User: The target is a DinB-like domain-containing protein.

Target sequence: MNQPTNVPEYWLRGPLTDPAGSGQTVPALLQPAAHALLQARDDIRHALVGFPDSALWVRPAGLASVGFHLQHIAGVQDRMLTYARHEALTDAQFAALKQEGHPTAGQDTVAALLDRLSQQTDRTLAALCQTDPATLPDFRPVGRAGLPSTVGGLLFHAAEHSMRHTGQLLVTAKVVGNG

Starting minibinder: GIAELEARIAQAADDGDEDRFLELHQELARESGDAEYSLRVLRKYESQLPDFVAKLLEDVDGLI

A model of the two together, with the target as the first chain:
């Protein structure tokens, strides 16, 4: 993969700001998460240039499809942000989770899935900008069992998990998209 | 403390009081700050309260 030599990867770039144009900088402690989220988005966009809609749901060797990874990356970000706000998931969020891996209305083309991922990434970045760094160690329950996490843990997981699935998506796209 | 909460959880399980069990388990999770430990405690009751524990684990598994 050749990238322009004068456009460094996000982890080498300077501080990121709110994509909504408020001028707010992502807090220093959350810049690594912001860098990872943008790297994931950009790597996925690049990898799926020319990727056919018909290949979205192919499961190579029974493994997760490209469509699943796109839906899951956006879904995990949405769910981790909800937990970071000290909120339970809504019925709509549970329904969306159960549909990951399946074509649904408005999520059945590469263009539509990329657009939803970009919109979610912008929401996640905005949430990072709005996070008071003093709250990062604050307790946040996860799930009905109330498993212990923190604001910082949830926001990091949103980025870490996005990158984990991006790596899988890139390989999967090569395997199923052009053989 | 943690030991007292575990004893109360055991009693709630013996009583079949799922609402009380859940309340106590959530408090145990909060006080311990340890998700692995909290899940380990929950799984102790898979035989005694199989449908209830399965529901809680499904809730957790579906959110990660």
């Amino acid at each position: 993969m050749n990238q322009p030599t004068n456009v460094p990867e996000y982890w080498l770039r300077g501080p990121l700001t709110d994509p909504a144009g408020s001028g707010q900088t992502v807090p220093a402690l959350l810049q690594p998460a912001a860098h990872a989220l943008l790297q994931a988005r950009d790597d996925i966009r690049h990898a799926l240039v020319g990727f056919p809609d018909s290949a979205l749901w192919v499961r190579p060797a029974g493994l997760a499809s490209v469509g699943f990874h796109l839906q899951h990356i956006a879904g995990v970000q949405d769910r981790m942000l909800t937990y970071a706000r000290h909120e339970a998931l809504t019925d709509a969020q549970f329904a969306a989770l159960k549909q990951e891996g399946h074509p649904t209305a408005g999520q059945d083309t590469v263009a539509a899935l990329l657009d939803r991922l970009s919109q979610q990434t912008d929401r996640t970045l905005a949430a990072l900008c709005q996070t008071d760094p003093a709250t990062l160690p604050d307790f946040r329950p996860v799930g009905r069992a109330g498993l212990p996490s923190t604001v910082g843990g949830l926001l990091f997981h949103a980025a870490e998990h996005s990158m984990r699935h991006t790596g899988q998506l890139l390989v999967t796209a090569k395997v199923v998209g052009n053989g | 403390g943690i030991a007292e909460l575990e004893a109360r959880i055991a009693q709630a399980a013996d009583d079949g009081d799922e609402d009380r069990f859940l309340e106590l388990h959530q408090e145990l999770a909060r006080e311990s700050g340890d998700a692995e430990y909290s899940l380990r405690v929950l799984r102790k009751y898979e035989s005694q309260l199989p449908d209830f524990v399965a529901k809680l684990l499904e809730d957790v598994d579906g959110l990660i």

All structures and binding outcomes discussed here are computed, not measured.

What does V60->A + L63->V do? Binder V60 rests against target L147, and L63 against target Y83, L89 and F94.

Expert: Predicted binding is unchanged, so the starting design remains the parent. A60 only grazes L147, while V63 keeps Y83 and trades its other partners for target V142. Binder D59 loses its hydrogen bond to the target R144 backbone. The original bulk seems dispensable at both positions.

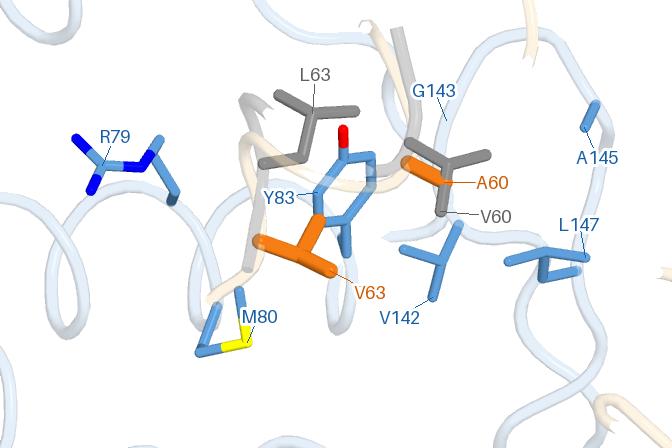
V60->A + L63->V near target Y83, V142 and L147, with old side chains gray, new ones orange and target residues blue. Here and below, any dashes link polar atoms that lie close in one sampled model; the discussion ignores those that don't recur across predictions.

User: What about R30->F, where the arginine lies against target F139?

Expert: It ranks level with the parent and is not kept. F30 meets F139 too, so an aromatic ring apparently offers nothing beyond arginine's long side chain.

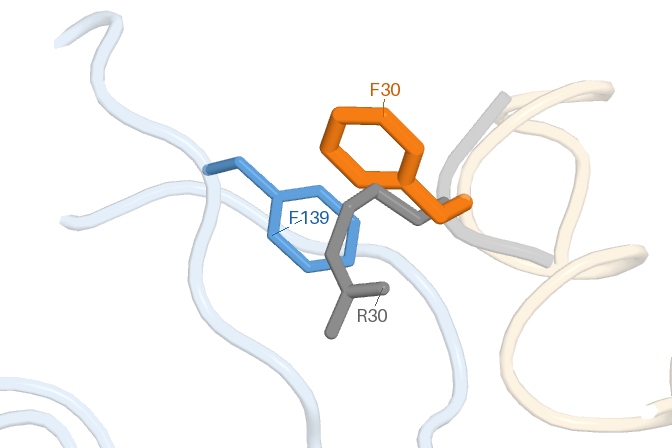
R30->F beside target F139.

User: And L63->Y, replacing the leucine that touches target Y83, L89 and F94?

Expert: Predicted affinity holds steady, and the parent stays. Y63 contacts target Y83 and G143, and binder A29 settles against target P148. This position seems to accommodate hydrophobic groups of different sizes.

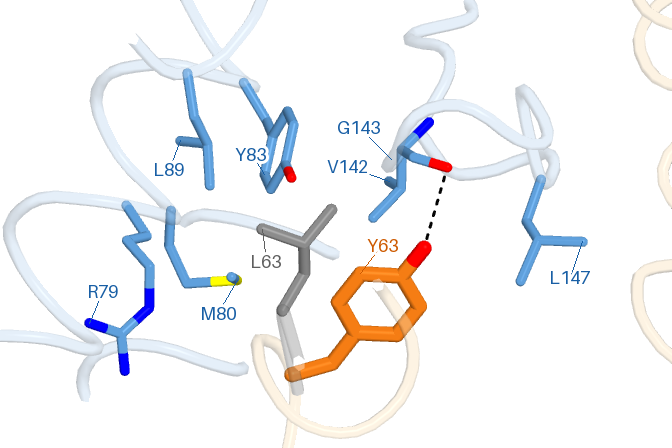
L63->Y with target Y83, L89 and G143.

User: Binder S38 brushes target L147 and P148. How does S38->F fare?

Expert: It ranks worse and is dropped. F38 spreads along target A145 through P148, while binder A29 gains contact with P148 and L56 with A145. The added contacts do not explain the loss, though a large ring may crowd this stretch.

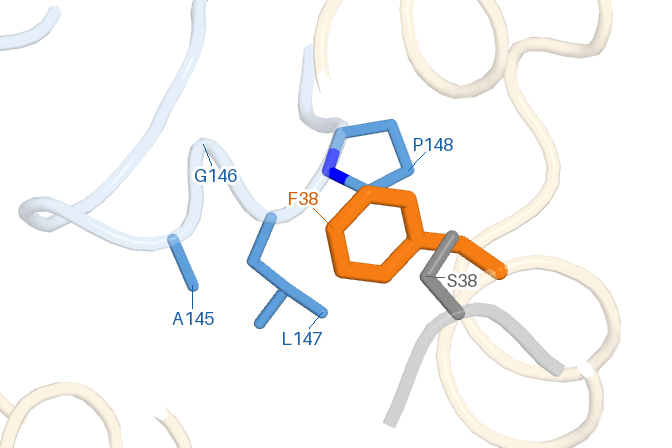
S38->F alongside target A145, G146, L147 and P148.

User: Binder Q26 hydrogen-bonds to the backbone of target R144. What happens with Q26->R?

Expert: Predicted binding is improved, and this variant becomes the parent. R26 keeps that bond, and binder E58 gains a salt bridge to target K98. Arginine's reach and multiple hydrogen-bond donors may suit the backbone better, but the contacts leave the cause uncertain.

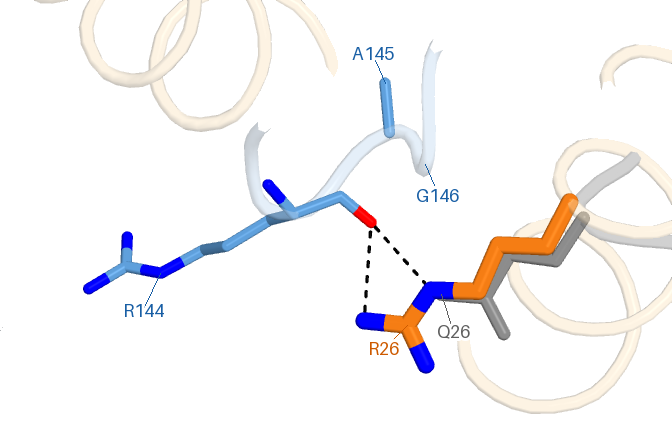
Q26->R near target R144, A145 and G146.

User: In this parent, R30 touches target F139 and L63 touches target Y83. What about R30->W + L63->N?

Expert: The pair comes out behind in the prediction and is discarded. W30 stays on F139. N63 hydrogen-bonds to target R79, touches target M80 and bonds through its backbone to target H157. Putting a polar amide in a greasy site may cost more than those bonds return, although the tryptophan could also be responsible.

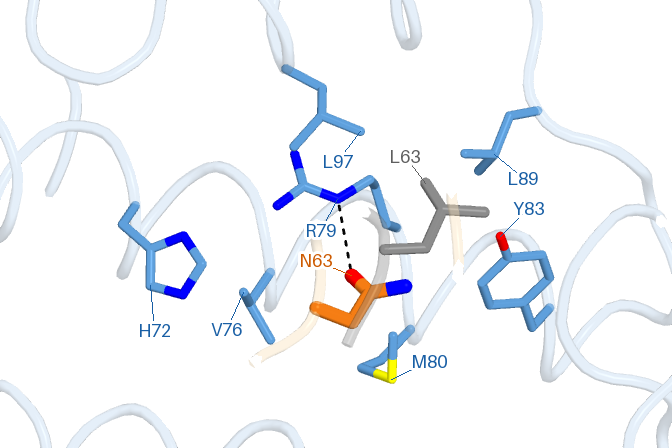
L63->N among target R79, M80 and Y83.

User: The binder's terminal I64 lightly contacts target H72 and H161. What does I64->R do?

Expert: The ranking is about the same, so I64 stays. R64 hydrogen-bonds to target H72, H161 and H165, but through its backbone, which may be why the new side chain brings no advantage. Elsewhere, the binder K55 backbone bonds to target R144, and the salt bridge from E58 to target K98 disappears.

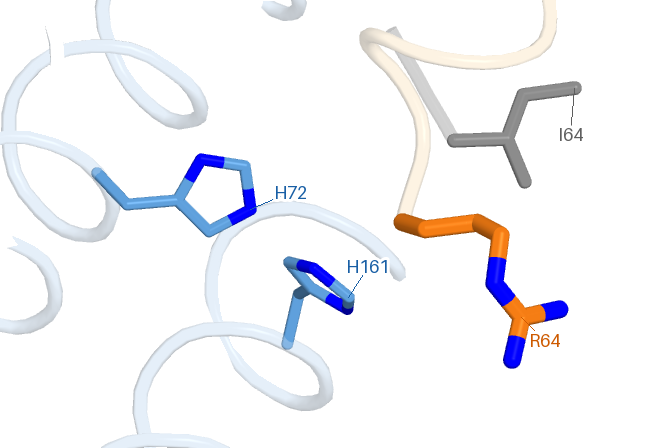
I64->R near target H72 and H161, with the old binder laid onto the new pose.

User: And H25->F? The histidine hydrogen-bonds to the backbone of target A145.

Expert: Predicted affinity increases, and F25 joins R26 in the parent. The ring lies against A145, and binder L56 now touches that alanine too. Nonpolar cover for this small loop residue is probably worth more than the lost hydrogen bond.

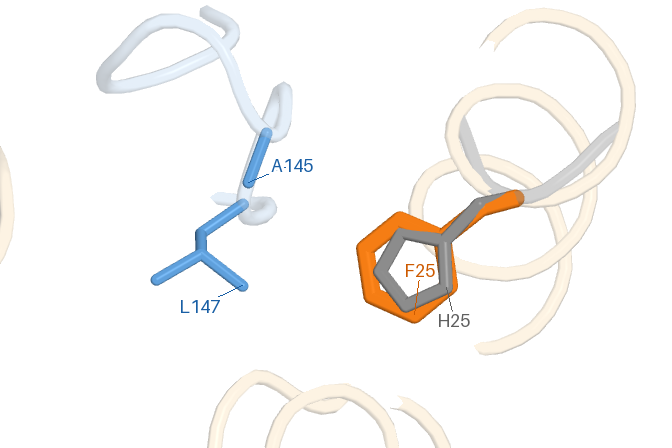
H25->F beside target A145 and L147.

User: What about L28->F + L63->I? L28 has no lasting target contact. L63 now sits against target M80 and V142, its backbone bonded to target H157.

Expert: This variant comes out ahead in the prediction, and both substitutions are carried forward. F28 also lacks a lasting target contact, I63 keeps the leucine's partners, and binder I64 loses a backbone bond to target H165. The contacts do not account for the gain. Better packing within the binder or a closer fit at position 63 is possible, but neither substitution can be credited alone.

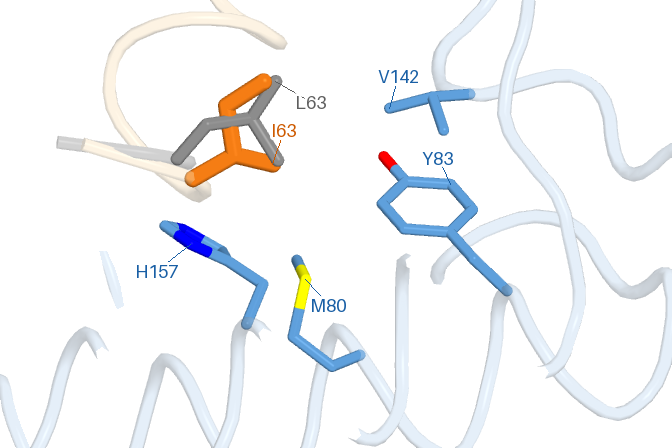
L63->I with target M80, V142 and H157.

User: Binder L39 leans on target L147, and L56 on target R144 and A145. How does L39->F + L56->V compare?

Expert: It ranks far worse, and the parent stands. F39 hardly reaches L147, and V56 retains only A145. Binder K55 stops packing against R144 and I63 leaves target V142, though E58 picks up target F94. One or both leucines probably provide a shape that the replacements cannot match.

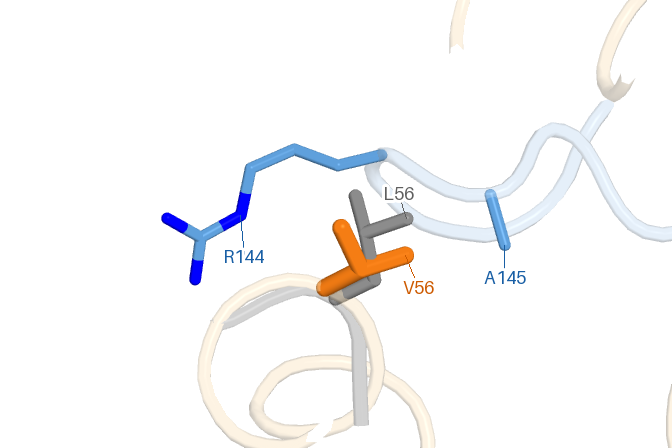
L56->V beside target R144 and A145.

User: What about L39->K alone, at that same contact with target L147?

Expert: Predicted binding is reduced, so the leucine remains. K39 still touches L147, as binder V60 now does. Lysine can lend its hydrocarbon stem, but its charge is probably unwelcome beside a hydrophobic partner.

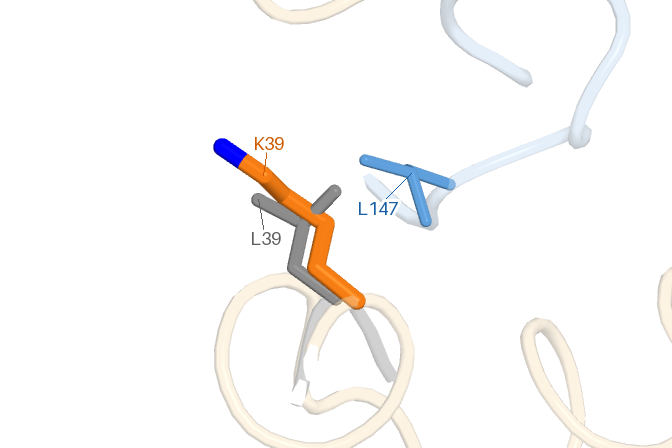
L39->K next to target L147.

User: Binder G33 skims target P148, and A35 rests on it. What comes of G33->Y + A35->V?

Expert: Predicted affinity is essentially unchanged, and neither is kept. Y33 contacts target F139, P148 and S149 and hydrogen-bonds to the S149 backbone, while V35 touches target L147 and P148. There seems to be room here, but covering more surface brings no evident benefit.

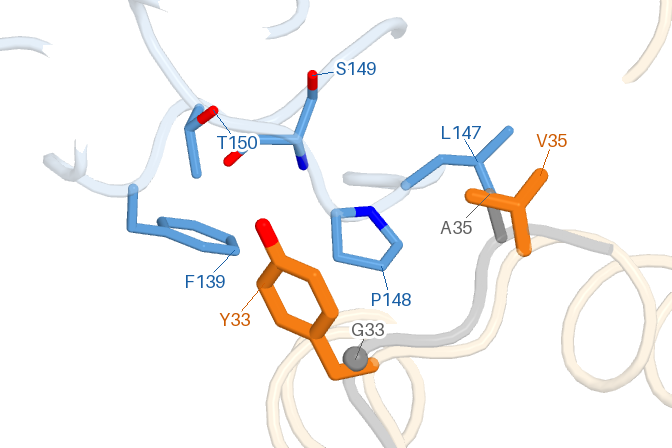
G33->Y + A35->V near target F139, L147, P148 and S149.

User: And L42->W, where the leucine just reaches target A145?

Expert: It falls far behind in the prediction and is dropped. W42 makes no consistent target contact. Losing so slight a touch hardly explains the result, so the bulky indole may instead disturb the packing of the binder's helices.

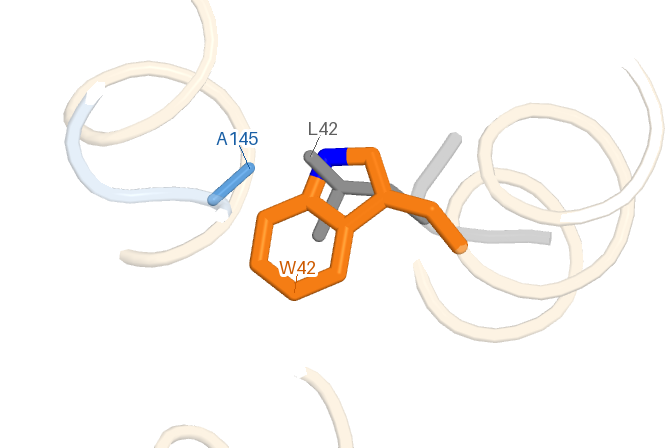
L42->W with target A145.

User: Binder D34 grazes target P148, and S38 grazes target L147 and P148. What does D34->N + S38->L do?

Expert: Predicted affinity decreases sharply, leaving the parent in place. Neither new residue holds a target contact. Binder R26 loses its bond to target R144, R30 leaves target F139, and A35 leaves P148. Together with S38->F, this suggests that position 38 needs a small side chain, although D34->N may contribute.

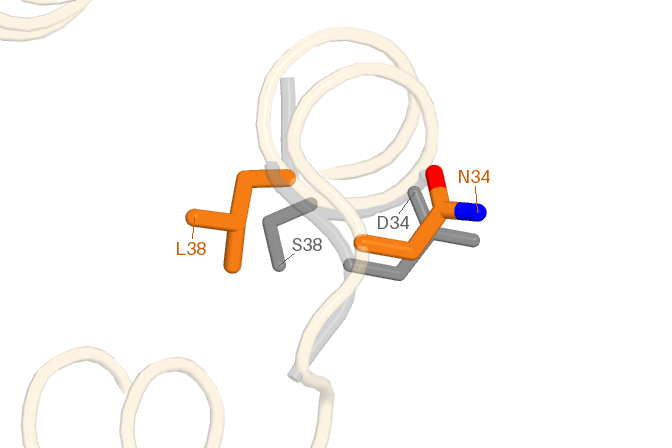
D34->N + S38->L, with the old binder laid onto the new pose and no target residue close enough to draw.

User: What about L22->P + A29->G? L22 lightly touches target R144 and A145, and A29 brushes target A145, G146 and P148.

Expert: The variant ranks far worse and is set aside. P22 has no stable target contact, and G29 only skims target F139, G146 and P148. Binder R26 loses its hydrogen bond and D59 its salt bridge to R144, and G62 loses its backbone bond to target R79. New contacts from binder L56 and E58 do not compensate. Proline and glycine both tend to destabilize helices, so the binder's second helix is probably disturbed.

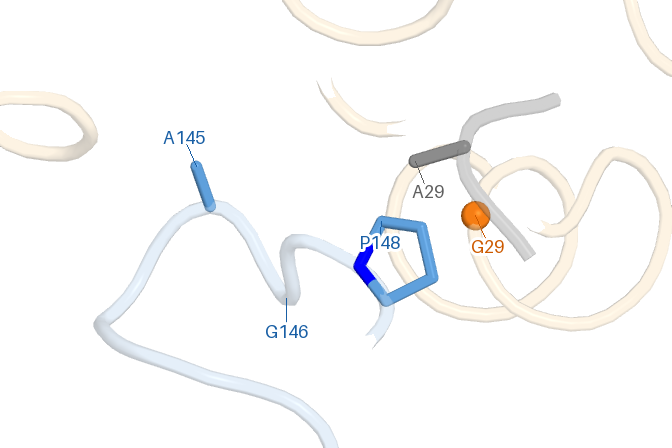
A29->G near target A145, G146 and P148.

User: Binder K55 lies against target R144 and bonds to it through the backbone, bringing two positive charges close. How does K55->D fare?

Expert: It ties with the parent in the prediction, so K55 stays. D55 keeps only the backbone bond. Relief from charge repulsion may be offset by the lost side-chain packing.

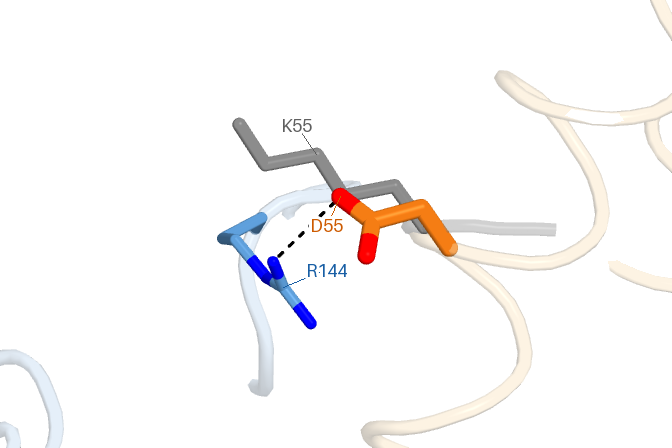
K55->D beside target R144.

User: And L56->Y + D59->Q? L56 touches target R144 and A145. D59 contacts target F94 and G143, hydrogen-bonds to the R144 backbone and forms a salt bridge with its side chain.

Expert: Predicted binding is greatly reduced, and neither is adopted. Y56 keeps the leucine's partners. Q59 retains the packing and hydrogen bond and lies against R144, but the salt bridge is gone. Binder K55 also loses its bond and packing with R144. The missing charge, the larger ring or both probably loosen the hold on that arginine.

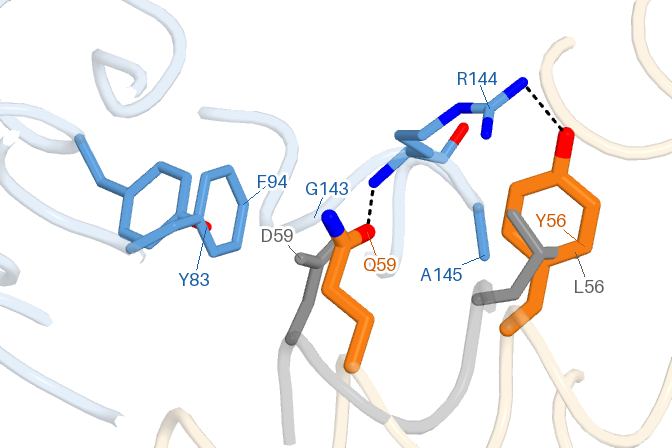
L56->Y + D59->Q with target F94, G143, R144 and A145.

User: The backbone of binder I64 now hydrogen-bonds to target H72. What does I64->D do?

Expert: It ranks worse, so the isoleucine stays. D64 preserves that bond, but binder I63 loses contact with target V142. Since arginine is tolerated here in an earlier parent, the trouble may be aspartate's short, negatively charged side chain rather than polarity in general.

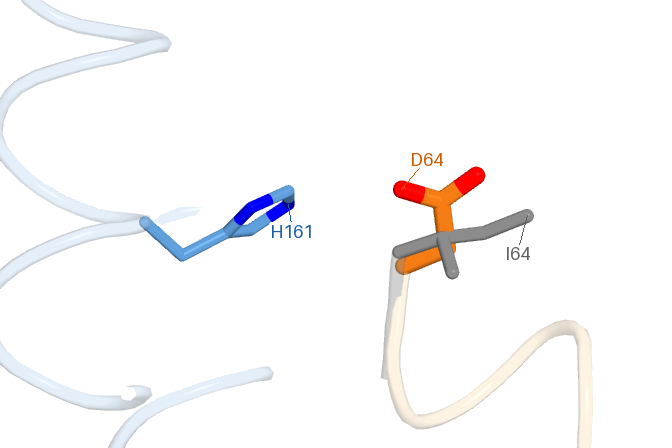
I64->D near target H161.

User: Which design is best overall?

Expert: The one carrying H25->F + Q26->R + L28->F + L63->I. It ranks far better than the start, and its interface is predicted with confidence.

Its sequence: GIAELEARIAQAADDGDEDRFLELFREFARESGDAEYSLRVLRKYESQLPDFVAKLLEDVDGII

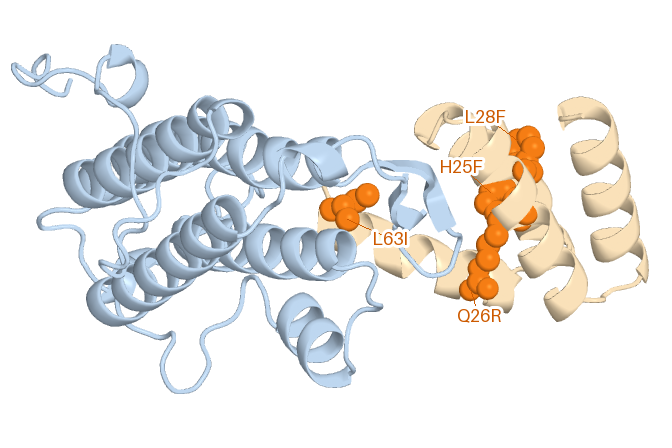
The whole final complex, with the target pale blue, the binder pale orange and side chains that differ from the start as orange spheres.

User: What does this target want from a binder?

Expert: The predictions favor a close fit around the target loop from G143 to A145. The binder supplies a nonpolar ring at 25, a long hydrogen-bond donor at 26, leucine at 56, and acidic residues at 58 and 59 that pair with target R144. On the neighboring strands, binder R30, A35 and L39 meet target F139, P148 and L147, respectively. A hydrophobic residue at 63 sits against target M80 and V142, with I63 favored in combination with F28, while the binder's terminal backbone bonds to target H72, R79 and H157.

The predictions disfavor bulk at 38 and 42, lysine at 39 and aspartate at 64. Paired substitutions also argue against helix breakers at 22 and 29, reshaping L39 and L56, and neutralizing D59. Extra contacts alone do not reliably improve predicted binding.